Mutating a minibinder against a META domain protein

The target is a META domain protein from Pseudomonadota.

Target sequence: MRTSLIMSTLLSLSLLACSGANESMRTEAKQSPQAAAQGDWQLSASDLLDADSIALAPPTLHIEETRISGFDGCNRYMGQLQWQSDARIAITGIAASKMGCESARMAIEIAYLDALHRVTSLQVGVEHLELITDAGERWQFERARPSQSE

Starting sequence of the 88-residue binder: METKRQFAEAYRNGNLEEAKELFRELLEQYDNIYLMLEIPRDPSEKYRVFIADEDNDEVEIGVFDTEEEADKFYEFLYDLQQEVEREL

Predicted structure:
């Protein structure tokens, strides 16, 4: 006489669980990492450059389709961004102009371009982008304002 | 764009006087022309020297097996740019 009351409560619980799972599958506002990475970025932190070096001549990163370009601390640089998956990348075809700068700016350029050669991962949000090298070194960027061409 | 391609062809063909005149035309047509050296990831890969404009449209001018060869060519182009700018 005690087993008939338990079956009615289990049936109503299983019907509610199905609705919740479908809502998470229809999050249609998310952007692909490639689309989110487009635009202009400025270096704000690095595992290999201290804050004083970054403040002296912060490198920039412009991403347009599969092309990158910007300021490396001394010179203009360019390259190609190859997406291997949603988070894995390679940067190839890195080229720069060869103007001379003071030694502190040259050191920033050398470190930055070397890091770009070694990048294997890109993580991106609305206001932040992070490049991660094959040694796990992190290079963190903030989205630049459109009027930074000064 | 067409002038950049004509310049690259003139240089590759050894027509250095024509290449100089075309480079002068480039410097007059564009607010910014960048002389670029590609740094390969692997030393067994090639070194590229090219020009690019402010829209990142590029034309390859030379390809070299060593950085030393590419640097000498880059310096030739840089000296040519300085010579042309002194004449303007």
């Amino acid at each position: 006489m005690r087993t008939s009351l338990i079956m009615s409560t289990l049936l109503s619980l299983s019907l509610l669980a199905c609705s919740g799972a479908n809502e998470s599958m229809r999050t249609e506002a998310k952007q692909s990492p490639q689309a989110a990475a487009q635009g202009d970025w400025q270096l704000s932190a690095s595992d290999l450059l201290d804050a004083d070096s970054i403040a002296l001549a912060p490198p920039t990163l412009h991403i347009e389709e599969t092309r990158i370009s910007g300021f490396d601390g001394c010179n203009r640089y360019m390259g190609q961004l190859q997406w291997q998956s949603d988070a894995r990348i390679a940067i190839t075809g890195i080229a720069a102009s060869k103007m001379g700068c003071e030694s502190a700016r040259m050191a920033i350029e050398i470190a930055y371009l070397d890091a770009l050669h070694r990048v294997t991962s890109l993580q991106v949000g609305v206001e932040h982008l992070e490049l991660i090298t094959d040694a796990g070194e992190r290079w963190q960027f903030e989205r630049a304002r459109p009027s930074q061409s000064e | 764009m067409e002038t950049k391609r004509q310049f690259a062809e003139a240089y590759r063909n050894g027509n250095l006087e024509e290449a100089k005149e075309l480079f002068r035309e480039l410097l007059e047509q564009y607010d910014n022309i960048y002389l670029m050296l590609e740094i390969p990831r692997d030393p067994s890969e090639k070194y590229r020297v090219f020009i690019a404009d402010e829209d990142n449209d590029e034309v390859e001018i030379g390809v070299f097996d060593t950085e030393e060869e590419a640097d000498k060519f880059y310096e030739f182009l840089y000296d040519l740019q300085q010579e042309v700018e002194r004449e303007l």

All structures and binding outcomes here are computed predictions, not measurements.

The first design makes M36N, L37A and E58M in the starting binder, our initial baseline. In strand 1, M36 rests against the target's Y77, M78 and A95 to S97, while L37 forms a backbone hydrogen bond with target A96 and touches K98. E58, in strand 3, grazes target M78. With these mutations, the binder is predicted to bind far worse, and they are dropped. No reliable bound arrangement emerges. A short polar asparagine may suit the largely nonpolar patch poorly, but the three mutations cannot be separated.

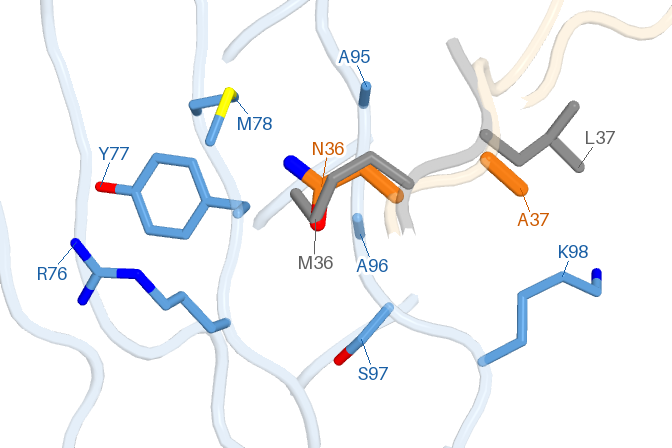
M36N and L37A near target Y77, M78 and A95 to K98, with old side chains gray, new ones orange and target residues blue. In every panel, a dashed line is a polar contact in that particular model; the text counts only contacts that most of the models share.

The next design makes E38S in strand 1, where the glutamate lies against target G93 and A95. Predicted affinity improves, and this design becomes the baseline. The serine only brushes the target's I94 and A95. A small neutral side chain probably fits beside this loop more easily than a long charged one, which is costly to shield from water.

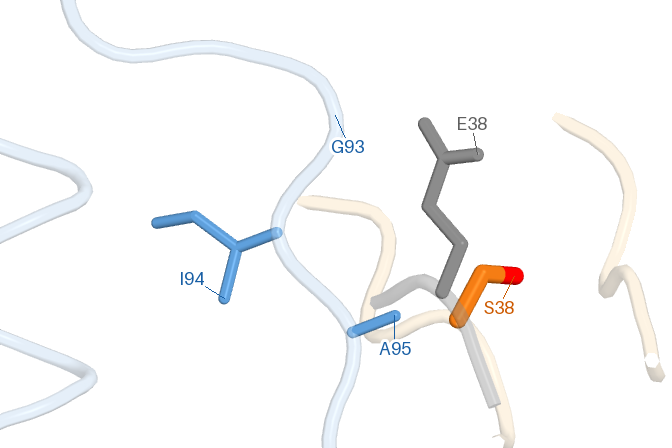
E38S beside target G93, I94 and A95.

Now consider R41K with D71E. The binder's loop residue R41 hydrogen bonds to the backbone of target H117, touches H117 and R118, and forms a salt bridge with D134. D71, in helix 3, pairs with target K98. The binder bearing both mutations performs like the baseline in prediction, and neither is kept. K41 retains the H117 contacts and E71 the salt bridge, so the lost contacts with R118 and D134 appear to matter little.

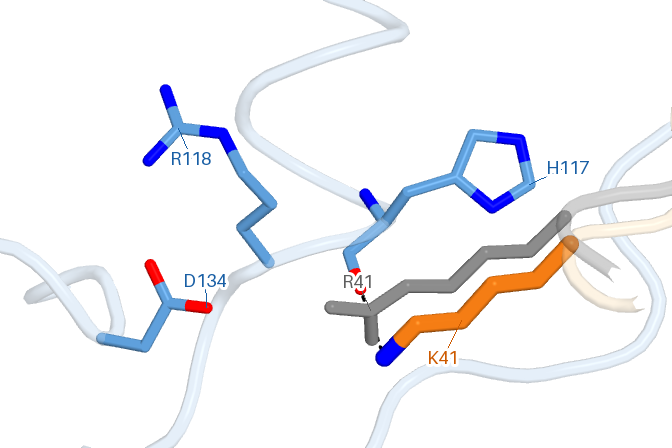
R41K near target H117, R118 and D134.

Another design combines L37Q, R41G and N56M. L37 sits at target A96 and K98, and R41 reaches H117, R118 and D134. N56, in strand 3, hydrogen bonds to target R67 and R76 and touches M78. The prediction leaves complex formation essentially unaffected, so the baseline stays. Q37 preserves the leucine's contacts, G41 hardly reaches H117, and M56 retains only a backbone hydrogen bond to R67. The binder's A52 also leaves target M78. Either these side chains are dispensable here, or gains and losses cancel.

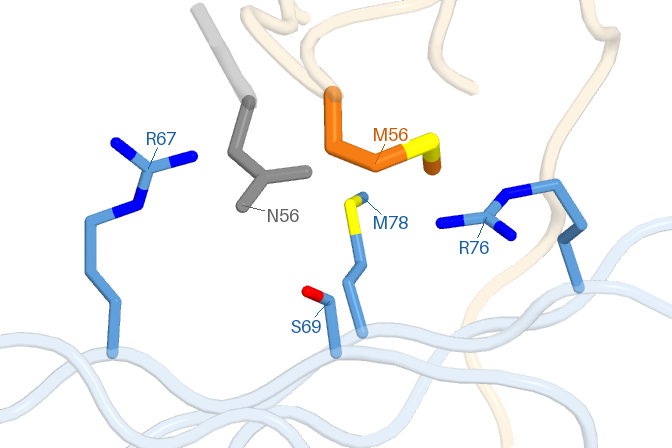
N56M among target R67, S69, R76 and M78.

Next come L37K, A52R and N56G. L37 lies along target K98, A52 in strand 2 touches target M78, and N56 contacts R67, R76 and M78. With this set, the binder is expected to bind much more weakly, and it is discarded. K37 keeps the backbone bond to A96 but puts a positive charge beside K98. R52 still touches M78, while G56 has no stable contact. Repulsion and the emptied position 56 are both plausible causes.

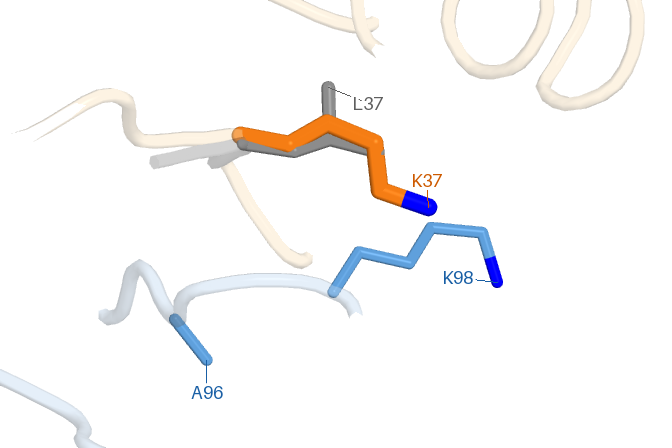
L37K beside target A96 and K98.

L37E alone places the opposite charge where the leucine meets target A96 and K98. Computed affinity is about the same, and the baseline is unchanged. E37 keeps those contacts and adds a salt bridge to K98. Elsewhere, the binder's M36 gains target R76, while its A52 and N56 lose M78. Those losses may offset the bridge, and an exposed ion pair often earns little because water already solvates both charges.

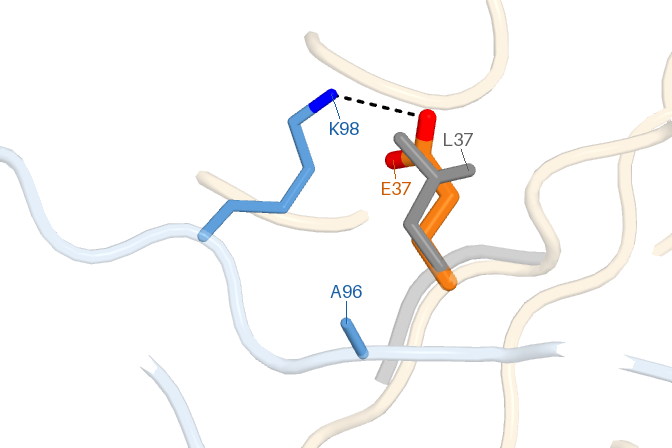
L37E beside target A96 and K98.

L37E now returns with N56M and E58S. In the baseline, L37 touches target K98, N56 contacts R67, R76 and M78, and E58 rests on M78. The binder bearing all three is predicted to outperform the baseline and replaces it. E37 bridges to K98, M56 settles against target S69, and S58 stays on M78, although the binder's A52 loses that contact. Since L37E alone is neutral, the gain probably needs one or both strand 3 mutations, perhaps because less polar bulk surrounds the hydrophobic M78.

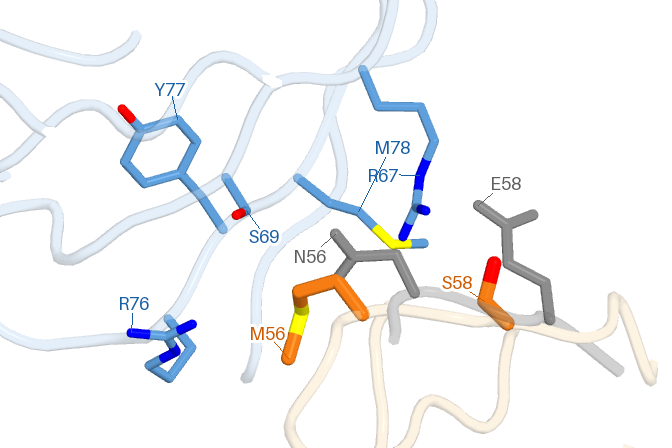
N56M and E58S near target R67, S69, R76, Y77 and M78.

The following design makes D55Q and M56K. D55, in a binder loop, lightly touches target R67, and M56 lies against target S69. The pair likely disfavors complex formation in the model and is not kept. Q55 makes no lasting contact, and K56 forms a salt bridge with target E64. The binder's E67 gains a bridge to target K98, but its D57 loses one to target R67. Removing an acid and adding a base near that arginine may cost more than the new pairs return.

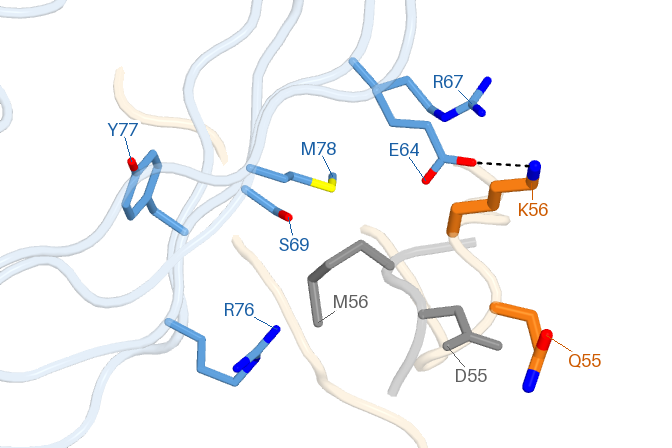
M56K and D55Q near target E64, R67, S69 and R76.

Take S38R, D57W and Y74F together. S38 skims target I94 and A95, and D57 in strand 3 pairs with target R67. Y74, in helix 3, touches target K98 and hydrogen bonds to its backbone. With these mutations, the binder is predicted to bind worse, so the baseline stands. R38 lies against G93 and A95, W57 touches R67 without a salt bridge, and F74 lacks the bonding hydroxyl. The binder's I39 also loses its backbone hydrogen bonds to target I94 and H117. Bulk at 38 may displace that neighbour, though any of the mutations could contribute.

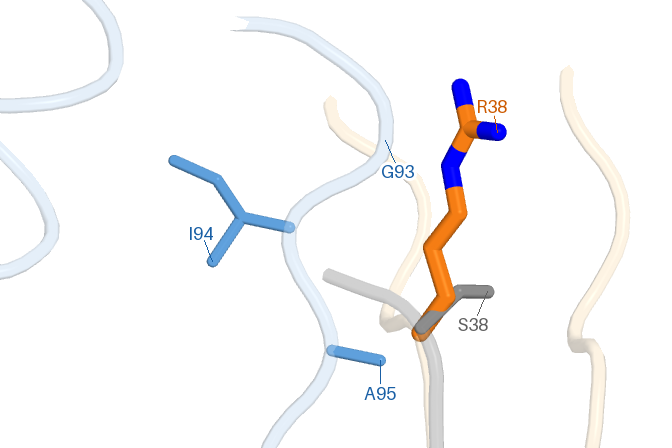
S38R beside target G93, I94 and A95.

Y34K and S58R replace a strand 1 tyrosine resting on target R76 and the serine touching target M78. Modelled affinity falls, and both are dropped. K34 has no persistent contact. R58 keeps M78 and hydrogen bonds to the backbone of target G93, but the binder's F50 loses M78. An aromatic ring is likely a better partner for R76 than another positive charge, and the long arginine may disturb the packing around M78.

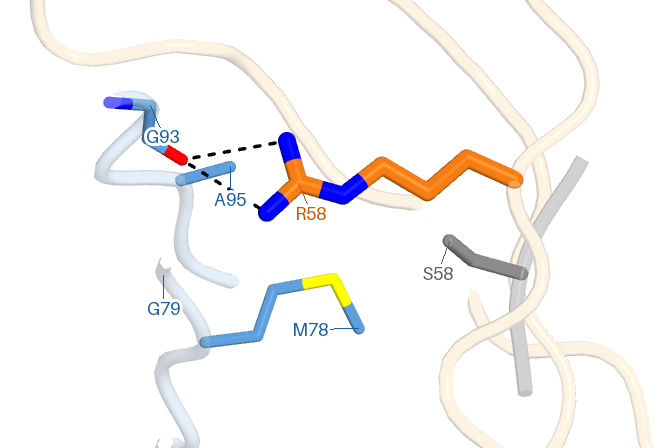
S58R near target M78, G79, G93 and A95.

The next pair, L35F and M36L, lies in strand 1. L35 grazes target A96 and S97, and M36 covers Y77, M78 and A95 to S97. The binder bearing them outperforms the baseline in prediction and takes its place. F35 remains peripheral, and L36 keeps the methionine's partners except S97. The binder's M56 now reaches target M78, and its Y74 reaches S97. Leucine may fill the patch with less flexibility to lose, but F35 could also help, perhaps through the binder's own fold.

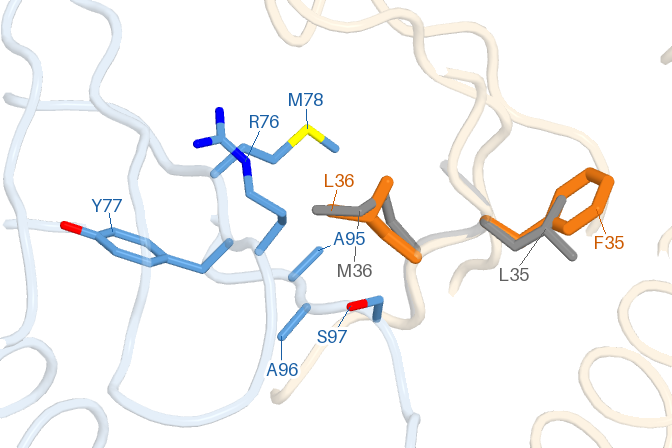
M36L and L35F near target Y77, M78 and A95 to S97.

M56Q comes with E67D. M56 touches target S69 and M78, whereas the binder's E67, in helix 3, has no steady partner on the target. The pair is predicted to strongly disfavor complex formation and is set aside. Q56 hydrogen bonds to S69 but leaves M78, and D67 remains unengaged. The binder's L36 loses target Y77, and its D55 loses a backbone hydrogen bond to target R67. Lost nonpolar contact is a reasonable suspect, although aspartate may also weaken the helix.

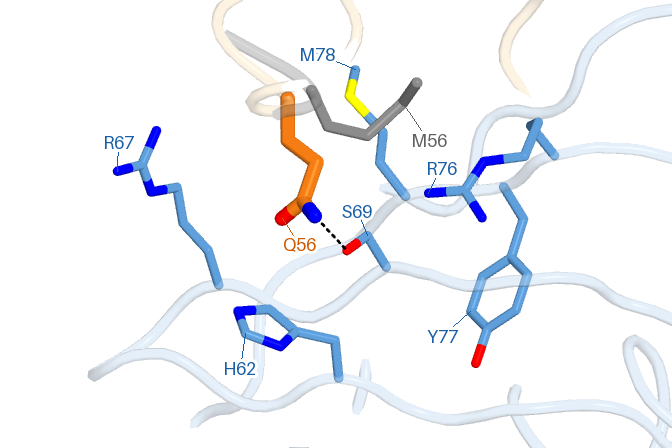
M56Q near target R67, S69, R76 and M78.

V63A shortens a strand 3 residue that makes no regular contact with the target. With it, the binder is expected to bind about equally well, and the baseline is retained. The alanine makes no regular contact either, which probably explains the tolerance.

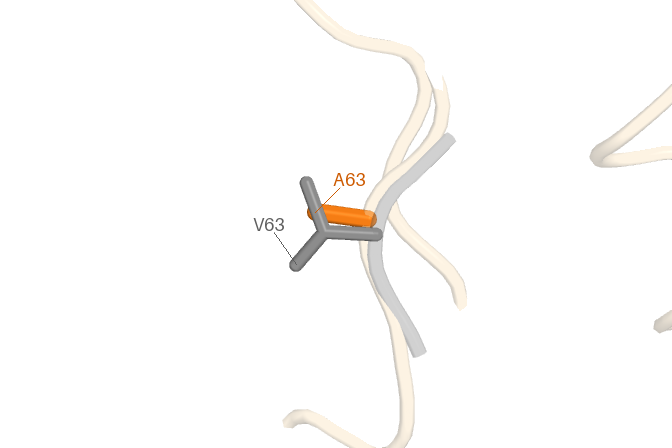
V63A, with no target residue close enough to draw.

Now we combine L36I, R41S and M56L. L36 contacts target Y77, M78, A95 and A96. R41 rests on target H117, close to the like-charged R118, and M56 touches S69 and M78. Predicted affinity drops sharply, and none is kept. I36 loses Y77, and the binder's F50 loses A95. S41 still touches H117, while L56 keeps both methionine contacts and adds a backbone bond to R67. Isoleucine branches closer to the backbone than leucine and may fit poorly, but these modest contact changes do not fully explain so large a fall.

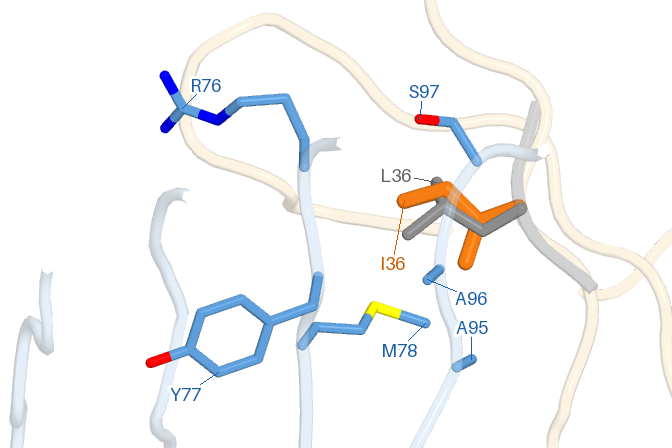
L36I near target Y77, M78, A95 and A96.

Another design makes E37L, R41K and Y74E. E37 pairs with target K98, R41 touches target H117, and Y74 lies against S97 and K98, hydrogen bonding to the latter's backbone. The binder bearing these mutations is predicted to underperform the baseline and is discarded. L37 gives up the salt bridge, and E74 loses S97 and the hydrogen bond. K41 gains a bond to the H117 backbone, while the binder's L36 loses Y77. Because the earlier design with R41K is neutral, a looser hold around K98 is the likelier cause.

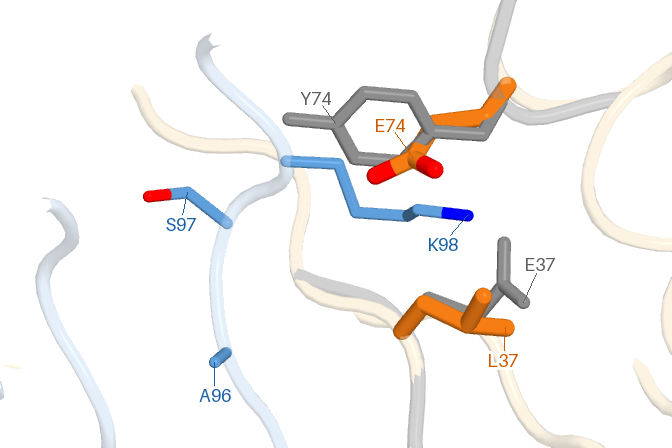
E37L and Y74E near target A96, S97 and K98.

L36Y alone puts an aromatic ring where leucine meets target Y77, M78, A95 and A96. It likely disfavors complex formation, according to the prediction, so leucine stays. Y36 keeps all those partners and adds R76, and the binder's E67 gains a salt bridge to target K98. The contacts therefore do not explain the decline. The rigid ring may be too large, or its hydroxyl poorly accommodated.

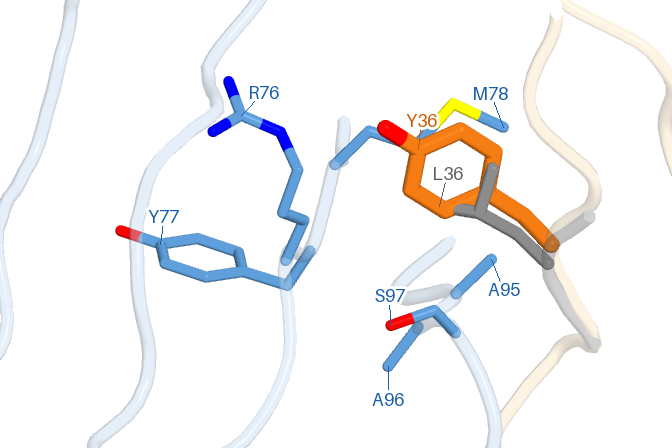
L36Y near target R76, Y77, M78, A95 and A96.

I39W changes a binder loop residue whose backbone hydrogen bonds to target I94 and H117. With it, the binder is computed to bind worse, and it is not adopted. W39 preserves both bonds, touches target I94, E109, I110 and L113, and hydrogen bonds to D114. However, the binder's L36 exchanges target Y77 for S97, and its D55 loses the backbone bond to R67. Making room for tryptophan may shift the binder and spoil the fit elsewhere.

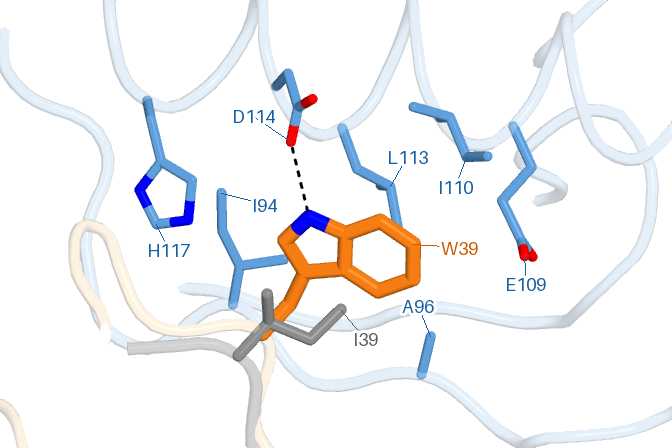
I39W among target I94, E109, I110, L113, D114 and H117.

E37D shortens the acid that touches and pairs with target K98 and whose backbone bonds to A96. Predicted affinity diminishes, and glutamate is retained. D37 keeps all these interactions, and the binder's I39 gains side-chain contact with target H117, so the contacts offer no clear explanation. Aspartate is generally a poorer strand former, and its shorter reach may strain the salt bridge.

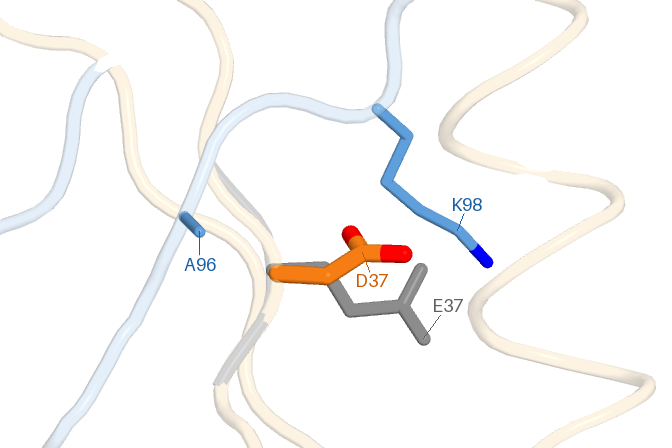
E37D beside target A96 and K98.

The best design overall is the baseline reached with L35F and M36L, which also carries L37E, E38S, N56M and E58S. It is predicted to bind far better than the starting binder, with a confidently modelled interface.

Final sequence: METKRQFAEAYRNGNLEEAKELFRELLEQYDNIYFLESIPRDPSEKYRVFIADEDMDSVEIGVFDTEEEADKFYEFLYDLQQEVEREL

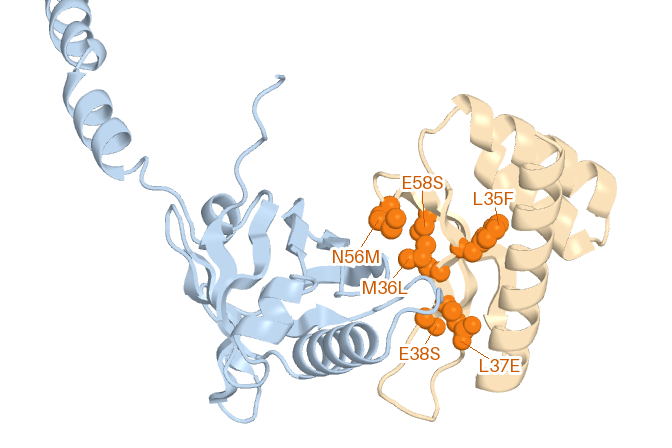
The final complex, with the target pale blue, the binder pale orange and the side chains that differ from the start as orange spheres.

For this target, the predictions favor a binder whose strand 1 and following loop lie along target I94 to K98, with backbone hydrogen bonds from binder position 37 to A96 and from 39 to I94 and H117. At the centre, they favor a medium-sized hydrophobic residue at 36, leucine in the best design, against target Y77, M78, A95 and A96. The binder's F50, M56 and small S58 complete the cover over M78, and a small neutral residue suits 38.

Around this core, the favored design meets the target's positive charges with acids and aromatic rings. Binder E37, D71 and Y74 surround target K98, binder D55 and D57 engage R67, and binder Y34 rests on R76. Position 63 tolerates alanine, and 41 appears fairly permissive.

The predictions argue against tyrosine at 36, aspartate at 37 and tryptophan at 39, each tested alone. With less certainty, since the evidence comes from combined mutations, they also disfavor asparagine or isoleucine at 36, lysine at 34 or 37, arginine at 38 or 58, and replacing M56 or Y74. Throughout, a comfortable fit seems to count for more than added contacts.